# Editing a minibinder against a Sphingomonas BLUF domain protein

The starting design is a helical minibinder of 71 residues that lays its first and fourth helices against a BLUF domain-containing protein from Sphingomonas. Nobody has measured binding here: every structure and outcome is a computer prediction.

Target sequence: MTLLSLLYVSRSTIDAALAETVVADIVETAGRVNLALELTGALIFTGAHFAQILEGPTGAVDTLMTSIAADTRHRNILIVDRLPVQSRSFDQWSMAYFGRVRFVERHITDLIETPSSSDRSHSSKLLRKLMHEFSVQHVPALRGA

Starting binder: MISEEDMEDFENILANISGDKELVRKVMKELKKRELDLLEFFEELIKGLKKDKKVSEFVRRLYQIYEEEQQ

In silico complex, binder last:
């Protein structure tokens, strides 16, 4: 069975005053859904944007992306890349989350402003490395994971 | 140059990882007074937080990621 690792970025529509509570709800729900679908991953929120990695069976990832695309808490979703992988990078986490990470914002906007998917490879690789290192140092987002 | 807002967010991340939140706050208070680029900021964090092995190792890995990007 082939595992897919999908990275997307998007623009947040969440009112700044409500962001902490709404993002906590997103993380909690994502953890439950991911566990049920045998997905793992990580989420970054910068205040203005989200970045998310989803890992697992290709069908499950693609099905969940339909629901993610319909979620009104963000818009302007850009699928940065879809990588076939041999193993999970976030195996311990239904959804790892690190709190707000504003310093990553420029990496997300660089991806959005890059006109070609082939030109995004370097920035995608950087963002993926950062998300991995953050996940290694955090406690699980869900106790039941 | 790394902004004060970026430093504040980073301080929160490190405090969540750290076994010594007061050391993190003390070190960050001094670094917020300085004009540092990102790699210089990471270098000062590694030095100031050396006693907190988990945090200093985390920052060292971030330093390596960004150092490679400048190559």
């Amino acid at each position: 069975m082939t595992l897919l690792s999908l990275l997307y970025v998007s623009r947040s529509t969440i009112d700044a005053a409500l962001a902490e509570t709404v993002v906590a709800d997103i993380v909690e729900t994502a953890g439950r859904v991911n566990l049920a679908l045998e997905l793992t991953g990580a989420l970054i929120f910068t205040g203005a944007h989200f970045a998310q990695i989803l890992e697992g069976p290709t069908g499950a990832v693609d099905t969940l992306m339909t629901s993610i695309a319909a979620d009104t808490r963000h818009r302007n979703i850009l699928i940065v890349d879809r990588l076939p992988v041999q193993s999970r990078s976030f195996d311990q986490w239904s959804m790892a989350y690190f709190g707000r990470v504003r310093f990553v914002e420029r990496h997300i906007t660089d991806l959005i402003e890059t006109p070609s998917s082939s030109d995004r490879s370097h920035s995608s690789k950087l963002l993926r490395k950062l998300m991995h290192e953050f996940s290694v140092q955090h406690v699980p987002a869900l106790r039941g994971a | 140059m790394i902004s004060e807002e970026d430093m504040e967010d980073f301080e929160n991340i490190l405090a969540n990882i750290s076994g010594d939140k007061e050391l993190v706050r003390k070190v960050m208070k001094e670094l917020k007074k300085r004009e540092l680029d990102l790699l210089e900021f990471f270098e000062e964090l590694i030095k100031g937080l050396k006693k907190d092995k988990k945090v200093s190792e985390f920052v060292r890995r971030l330093y390596q990621i960004y150092e490679e990007e400048q190559q």

On the binder's first helix, Glu5 and Asp9 form salt bridges with the target's Arg102 and Arg100, and Asp9 also hydrogen bonds to the backbone of Arg102. Asp6 and Phe10 rest on the target's Phe103, Ile13 on Val101 and Phe134, and Ile17 on Gln137.

On the fourth helix, Phe58, Ile65 and Tyr66 cover a largely greasy surface that includes the target's Phe103, Leu130 and Phe134. Arg61 and Glu68 pair with the target's Glu133 and Lys129, while Glu69 reaches His122. Each variant is made from the working design, the best so far, and compared with it.

## Asp9Leu/Phe10Tyr/Glu68Tyr

Asp9Leu/Phe10Tyr/Glu68Tyr leaves a far weaker predicted binder, with no reliable placement on the target. Leucine cannot make Asp9's salt bridge to the target's Arg100 or its backbone hydrogen bond, and tyrosine lacks the charge that pairs Glu68 with Lys129. Position 10 also gains a hydroxyl near the target's Phe103. Any of these could contribute.

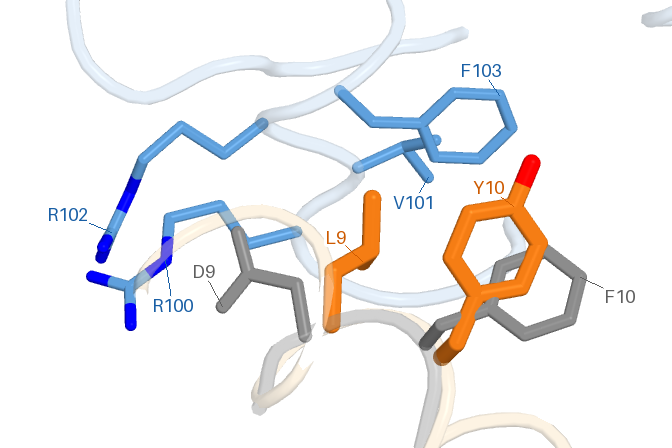
Asp9Leu and Phe10Tyr overlaid on the earlier pose near Arg100, Arg102 and Phe103, with old side chains gray, new ones orange and target residues blue. The close-ups each come from a single predicted structure, whose polar contacts are dashed; some don't hold up in repeat predictions, and the text doesn't count them.

## Ile13Pro

If Ile13Pro is tested, it should come out far behind the working design. Ile13 sits against the target's Val101 and Phe134, whereas the proline variant finds no convincing pose. Proline lacks the backbone NH that a helix needs for hydrogen bonding, so it probably distorts the first helix as well as removing a hydrophobic contact.

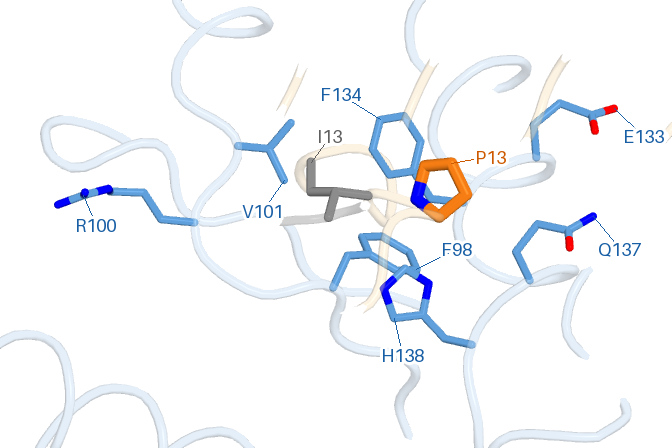
Ile13Pro overlaid on the earlier pose, near the target's Val101 and Phe134.

## Tyr66Gln

Predicted affinity after Tyr66Gln turns out much lower, and the binder's position becomes uncertain. Tyr66 nestles among the target's Phe103, His107 and Leu130 and hydrogen bonds to His107. Glutamine can form hydrogen bonds too, but it offers no broad ring for those neighbors to lean on.

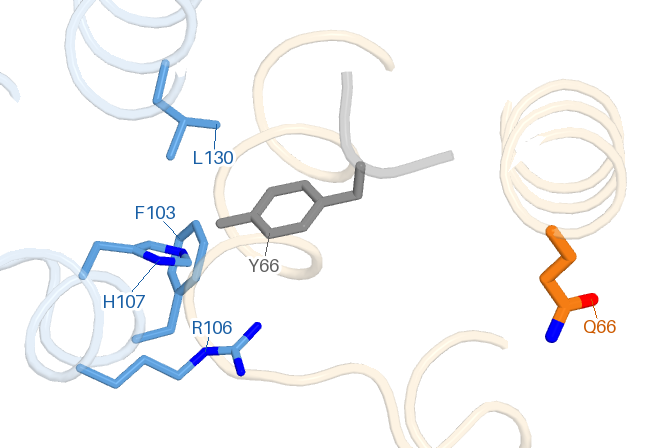
Tyr66Gln overlaid on the earlier pose, among the target's Phe103, His107 and Leu130.

## Tyr66Arg

Modelled binding with Tyr66Arg worsens sharply. The tyrosine's packing and hydrogen bond give way to a positive charge close to the target's Arg106, a likely source of repulsion. The binder's Asp6 also loses touch with Phe103, and Glu69 with His122. Taken with the glutamine result, this suggests that the missing aromatic ring is a problem whatever the charge.

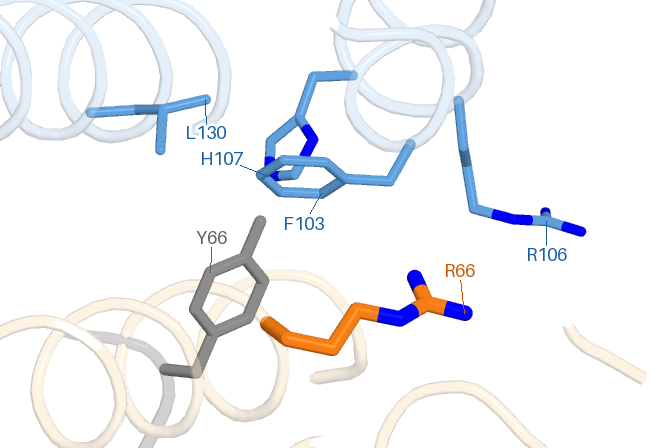
Tyr66Arg beside the target's Phe103, Arg106, His107 and Leu130.

## Asp6Gly/Phe58Met/Leu62Phe

Computed engagement of the target by the Asp6Gly/Phe58Met/Leu62Phe variant falls steeply, leaving no dependable pose. Glycine removes the side chain that touches the target's Phe103 and tends to loosen helices. Methionine replaces the ring lying over Glu133, Phe134 and Gln137, while phenylalanine adds bulk where Leu62 only grazes Leu130 and Glu133. The three effects cannot be separated.

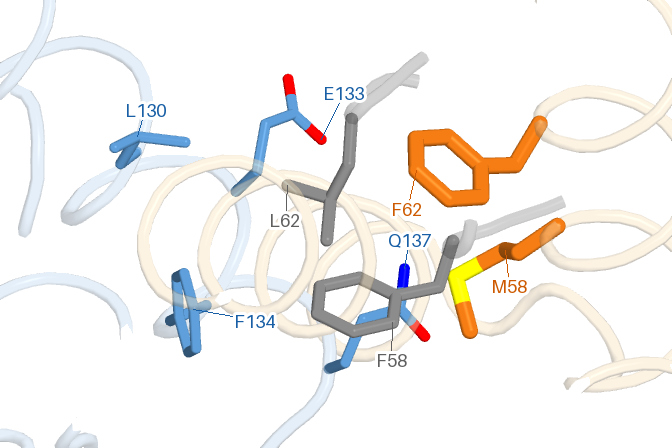
Phe58Met and Leu62Phe overlaid on the earlier pose, by the target's Leu130, Glu133, Phe134 and Gln137.

## Glu5Asp/Ile17Lys/Tyr66His

Glu5Asp/Ile17Lys/Tyr66His makes for a weaker binder in the prediction, and the pose shifts. Asp5 keeps the salt bridge to the target's Arg102 and adds a backbone hydrogen bond. Lys17, however, gives up isoleucine's contact with Gln137, and His66 holds on to Phe103 but not His107 or Leu130.

New salt bridges link the binder's Asp6 to Arg106 and Glu8 to Arg100. They apparently do not make up for the lost packing, though no single edit can be blamed.

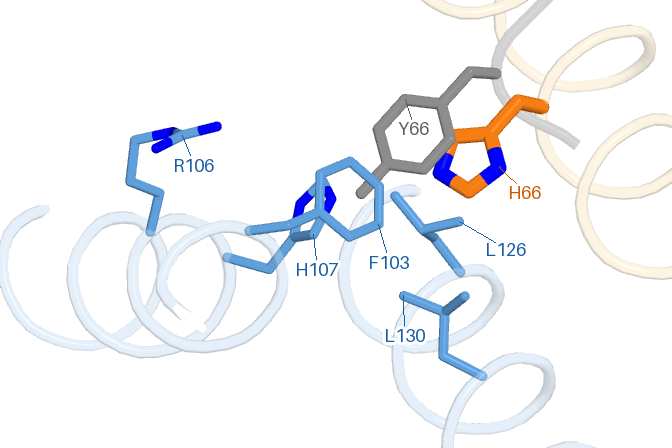
Tyr66His with the target's Phe103, His107 and Leu130.

## Arg61Leu

Put to the test, Arg61Leu should trail the working design by a wide margin. Arg61 both lies against the target's Glu133 and forms a salt bridge with it, and with leucine the binder has no trustworthy placement. A short, greasy side chain seems a poor partner for that carboxylate.

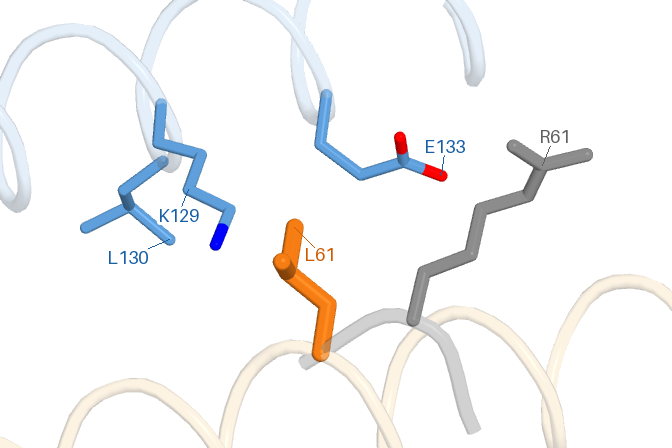
Arg61Leu near the target's Lys129, Leu130 and Glu133.

## Asp9Glu/Arg61Lys/Leu62Phe

Affinity following Asp9Glu/Arg61Lys/Leu62Phe is predicted to be much lower, again without a settled pose. The first two edits conserve charge but alter geometry: glutamate is longer than the aspartate that meets the target's Arg102 backbone, and lysine lacks the flat, forked tip that arginine offers Glu133. Since the bulky Phe62 comes along too, neither swap is shown to be harmful alone.

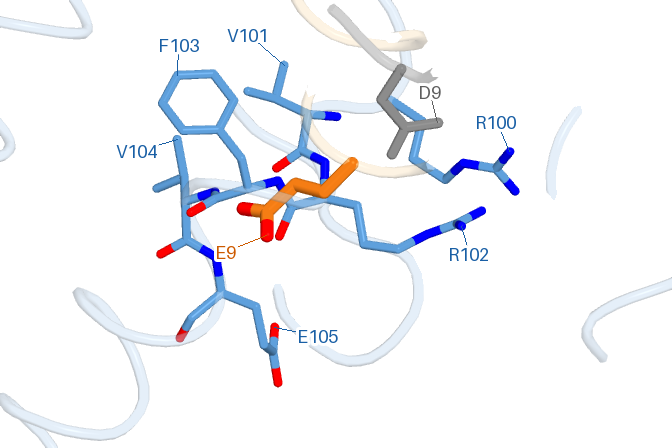
Asp9Glu overlaid on the earlier pose, beside the target's Arg100, Arg102 and Phe103.

## Leu62Met

Binding with Leu62Met is expected to worsen. Where leucine only brushes the target, methionine reaches in against Phe103, Leu130 and Phe134. The binder's Asp6 gains a salt bridge to Arg106, while Asp9 loses its own to Arg100. The extra hydrophobic contact looks attractive, but the longer side chain may disturb how its neighbors fit.

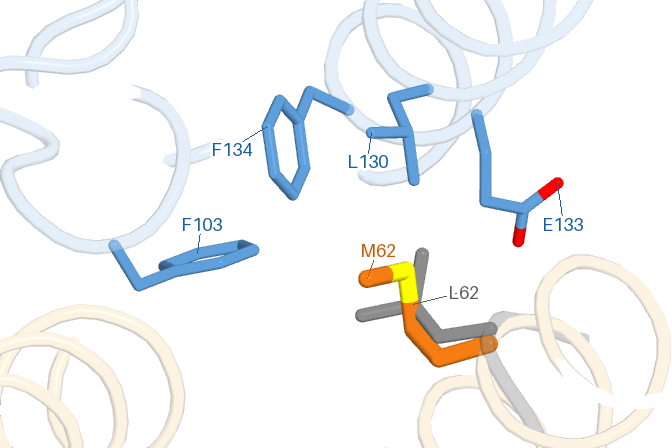
Leu62Met among the target's Phe103, Leu130, Glu133 and Phe134.

## Ile13Val/Phe58Thr/Glu69Gln

The Ile13Val/Phe58Thr/Glu69Gln variant engages the target far less well in the model, and where it sits is unclear. Ile13 and Phe58 both contact the target's Phe134, so shrinking them together may leave that ring poorly covered. Gln69 also removes a charge next to His122, and its share in the result is unknown.

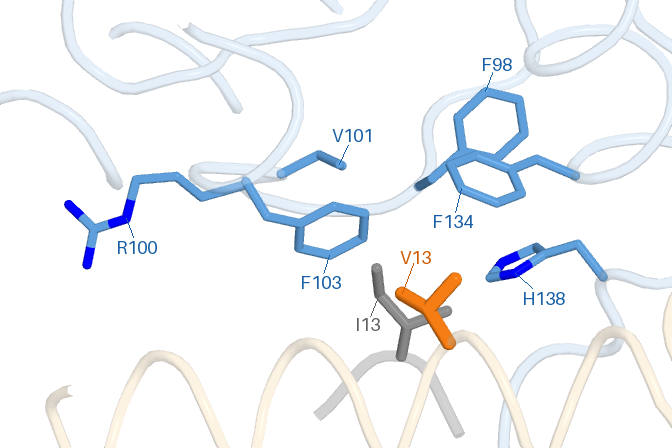
Ile13Val near the target's Phe98, Val101 and Phe134.

## Leu62Tyr

Leu62Tyr leaves the binder much weaker by prediction, with no credible pose. It puts a large ring and a hydroxyl where leucine lightly touches the target's Leu130 and Glu133. Methionine, tyrosine and both phenylalanine combinations all do worse than leucine, which suggests little room for a longer or larger side chain.

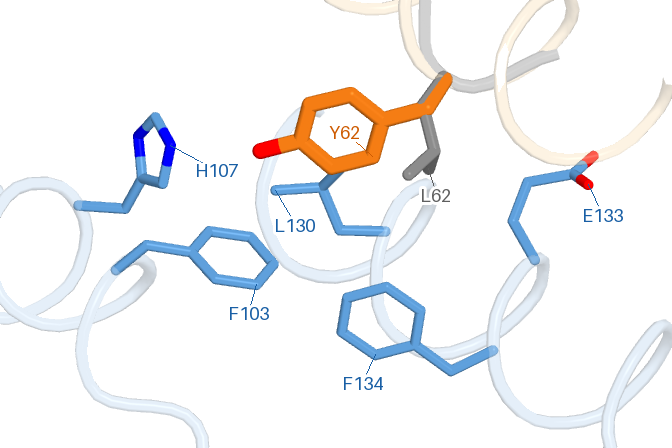
Leu62Tyr with the target's Phe103, Leu130, Glu133 and Phe134.

## Phe58Ile

If Phe58Ile is tested, it should finish well behind the working design. Phe58 spreads across the target's Glu133, Phe134 and Gln137, while the isoleucine variant cannot be placed with confidence. Being hydrophobic is apparently not enough, and the reach and flat face of the ring probably matter.

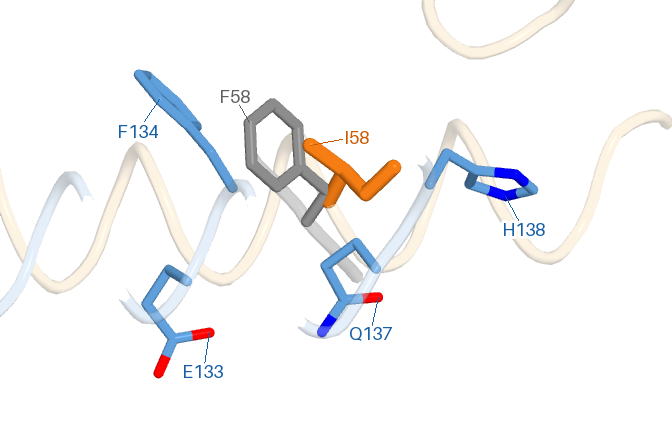
Phe58Ile beside the target's Glu133, Phe134 and Gln137.

## Phe10Tyr

Computed affinity with Phe10Tyr alone turns out lower. The new ring still meets the target's Phe103, but other binder contacts slip away: Asp9 with Arg100, Ile13 with Val101, and Tyr66 with Phe103. Accommodating the hydroxyl may nudge the surrounding side chains out of place.

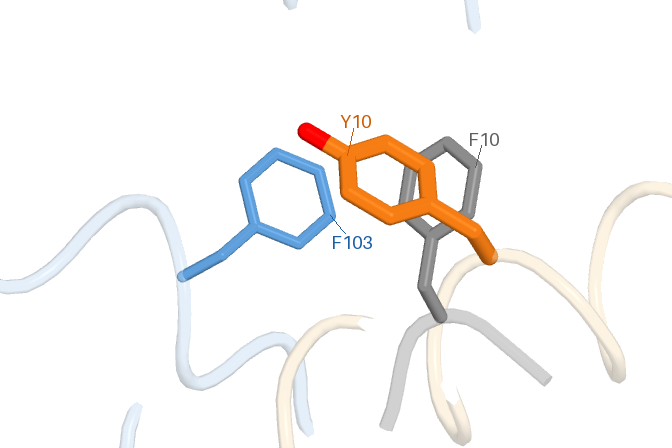
Phe10Tyr next to the target's Phe103.

## Ile17Met

Predicted binding with Ile17Met holds about level. Methionine rests on the target's Gln137 just as isoleucine does, so this position seems to accept either nonpolar shape. With no clear gain, the working design keeps Ile17.

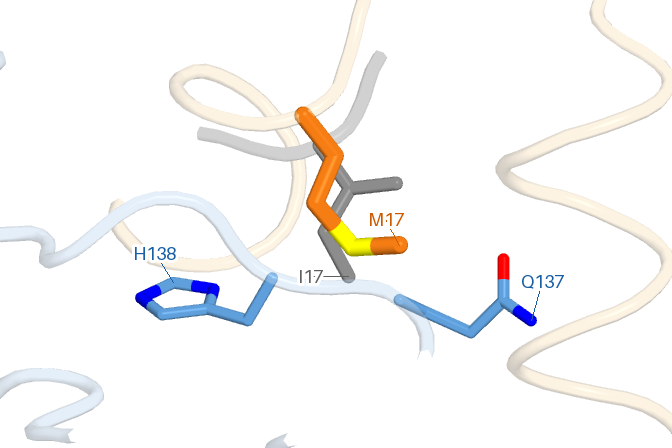
Ile17Met near the target's Gln137 and His138.

## Lys26Glu

Modelled engagement of the target by the Lys26Glu variant strengthens, and it becomes the working design. Position 26 lies on the binder's second helix, and neither residue makes lasting contact with the target. Elsewhere, the binder's Leu38 and Asp9 now lean on Phe103, and Asp9 gains a hydrogen bond to its backbone. Asp9 lets go of Arg100, and Ile13 of Val101.

Direct contacts at position 26 cannot explain the gain. A more negative binder may suit this arginine-rich site, or the edit may subtly change how the helices settle.

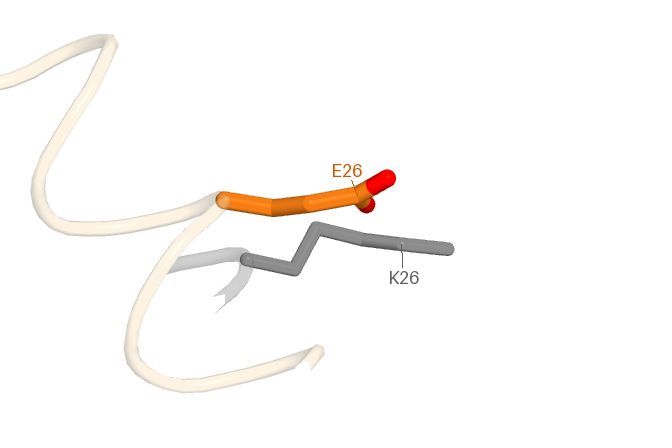
Lys26Glu, with no target residue close enough to be drawn.

## Ser3Thr/Asn16Arg/Glu69Ala

Added to Lys26Glu, Ser3Thr/Asn16Arg/Glu69Ala yields a stronger predicted binder, and all three edits are carried forward. Asn16 only skims the target's Phe98, but arginine lies along it and hydrogen bonds to the backbone of Arg100. Its long stem and polar tip suit a loop that offers both a ring and free backbone.

Position 3 stays clear of the target. Ala69 gives up glutamate's hydrogen bond to His122 and keeps only a faint touch on Leu126. Arg16 is the most plausible source of the gain, but it is not tried alone.

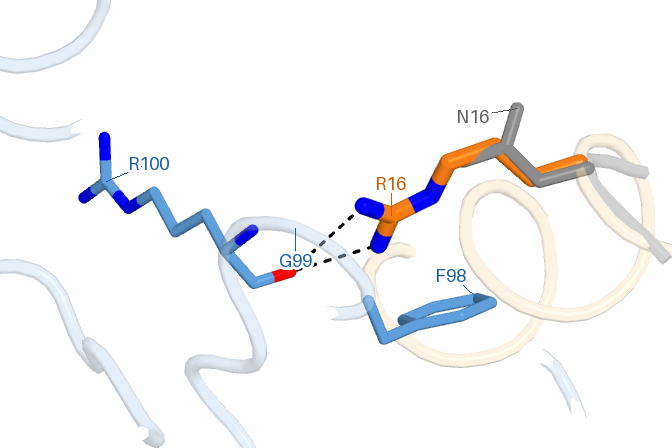
Asn16Arg along the target's Phe98, Gly99 and Arg100.

## Arg61Met

In a test, Arg61Met should fall far behind the updated working design, which keeps Arg61. Methionine still lies against the target's Glu133 but cannot form the salt bridge. Across the interface, the binder's Asp9 gains salt bridges to Arg100 and Arg102 but loses its hydrogen bond to Phe103, while Glu5 and Asp6 lose their salt bridges. Together with the leucine result, this suggests that packing on Glu133 is no substitute for pairing with its charge.

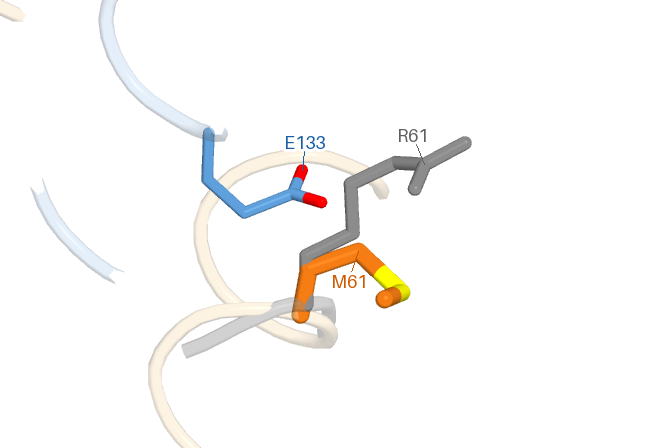
Arg61Met beside the target's Glu133.

## The resulting design

The best design carries Ser3Thr/Asn16Arg/Lys26Glu/Glu69Ala. It has a confidently modelled interface and is predicted to bind far better than the start.

Final binder: MITEEDMEDFENILARISGDKELVREVMKELKKRELDLLEFFEELIKGLKKDKKVSEFVRRLYQIYEEAQQ

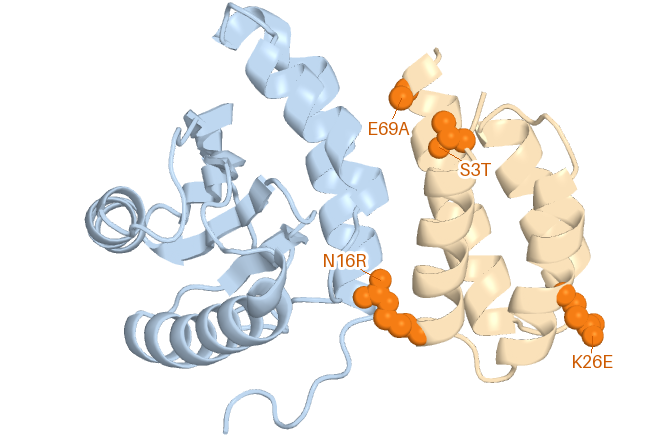
The whole final complex, with the target pale blue, the binder pale orange and side chains that differ from the start as orange spheres.

## What this target wants

The predictions favor a closely fitted hydrophobic center. On the binder, that means Phe10 against the target's Phe103, Ile13 against Phe98 and Phe134, Phe58 over Phe134, and Tyr66 among Phe103, His107 and Leu130, with a hydrogen bond to His107. Leu38 and Ile65 complete the packing, position 62 does best as leucine, and position 17 accepts isoleucine or methionine.

Around that center, they favor Arg61 opposite the target's Glu133. The best design also keeps Glu5, Asp6 and Glu68 facing Arg102, Arg106 and Lys129, and uses Asp9 and Arg16 to hydrogen bond to the target's backbone. Glutamate at position 26 helps from a distance, while the salt bridge to Arg100 and the hydrogen bond to His122 appear dispensable.

The changes they disfavor are proline in the first helix, a hydroxyl at position 10, loss of the ring at 58 or 66, a positive charge at 66 near the target's Arg106, a nonpolar residue at 61, and a longer or bulkier one at 62.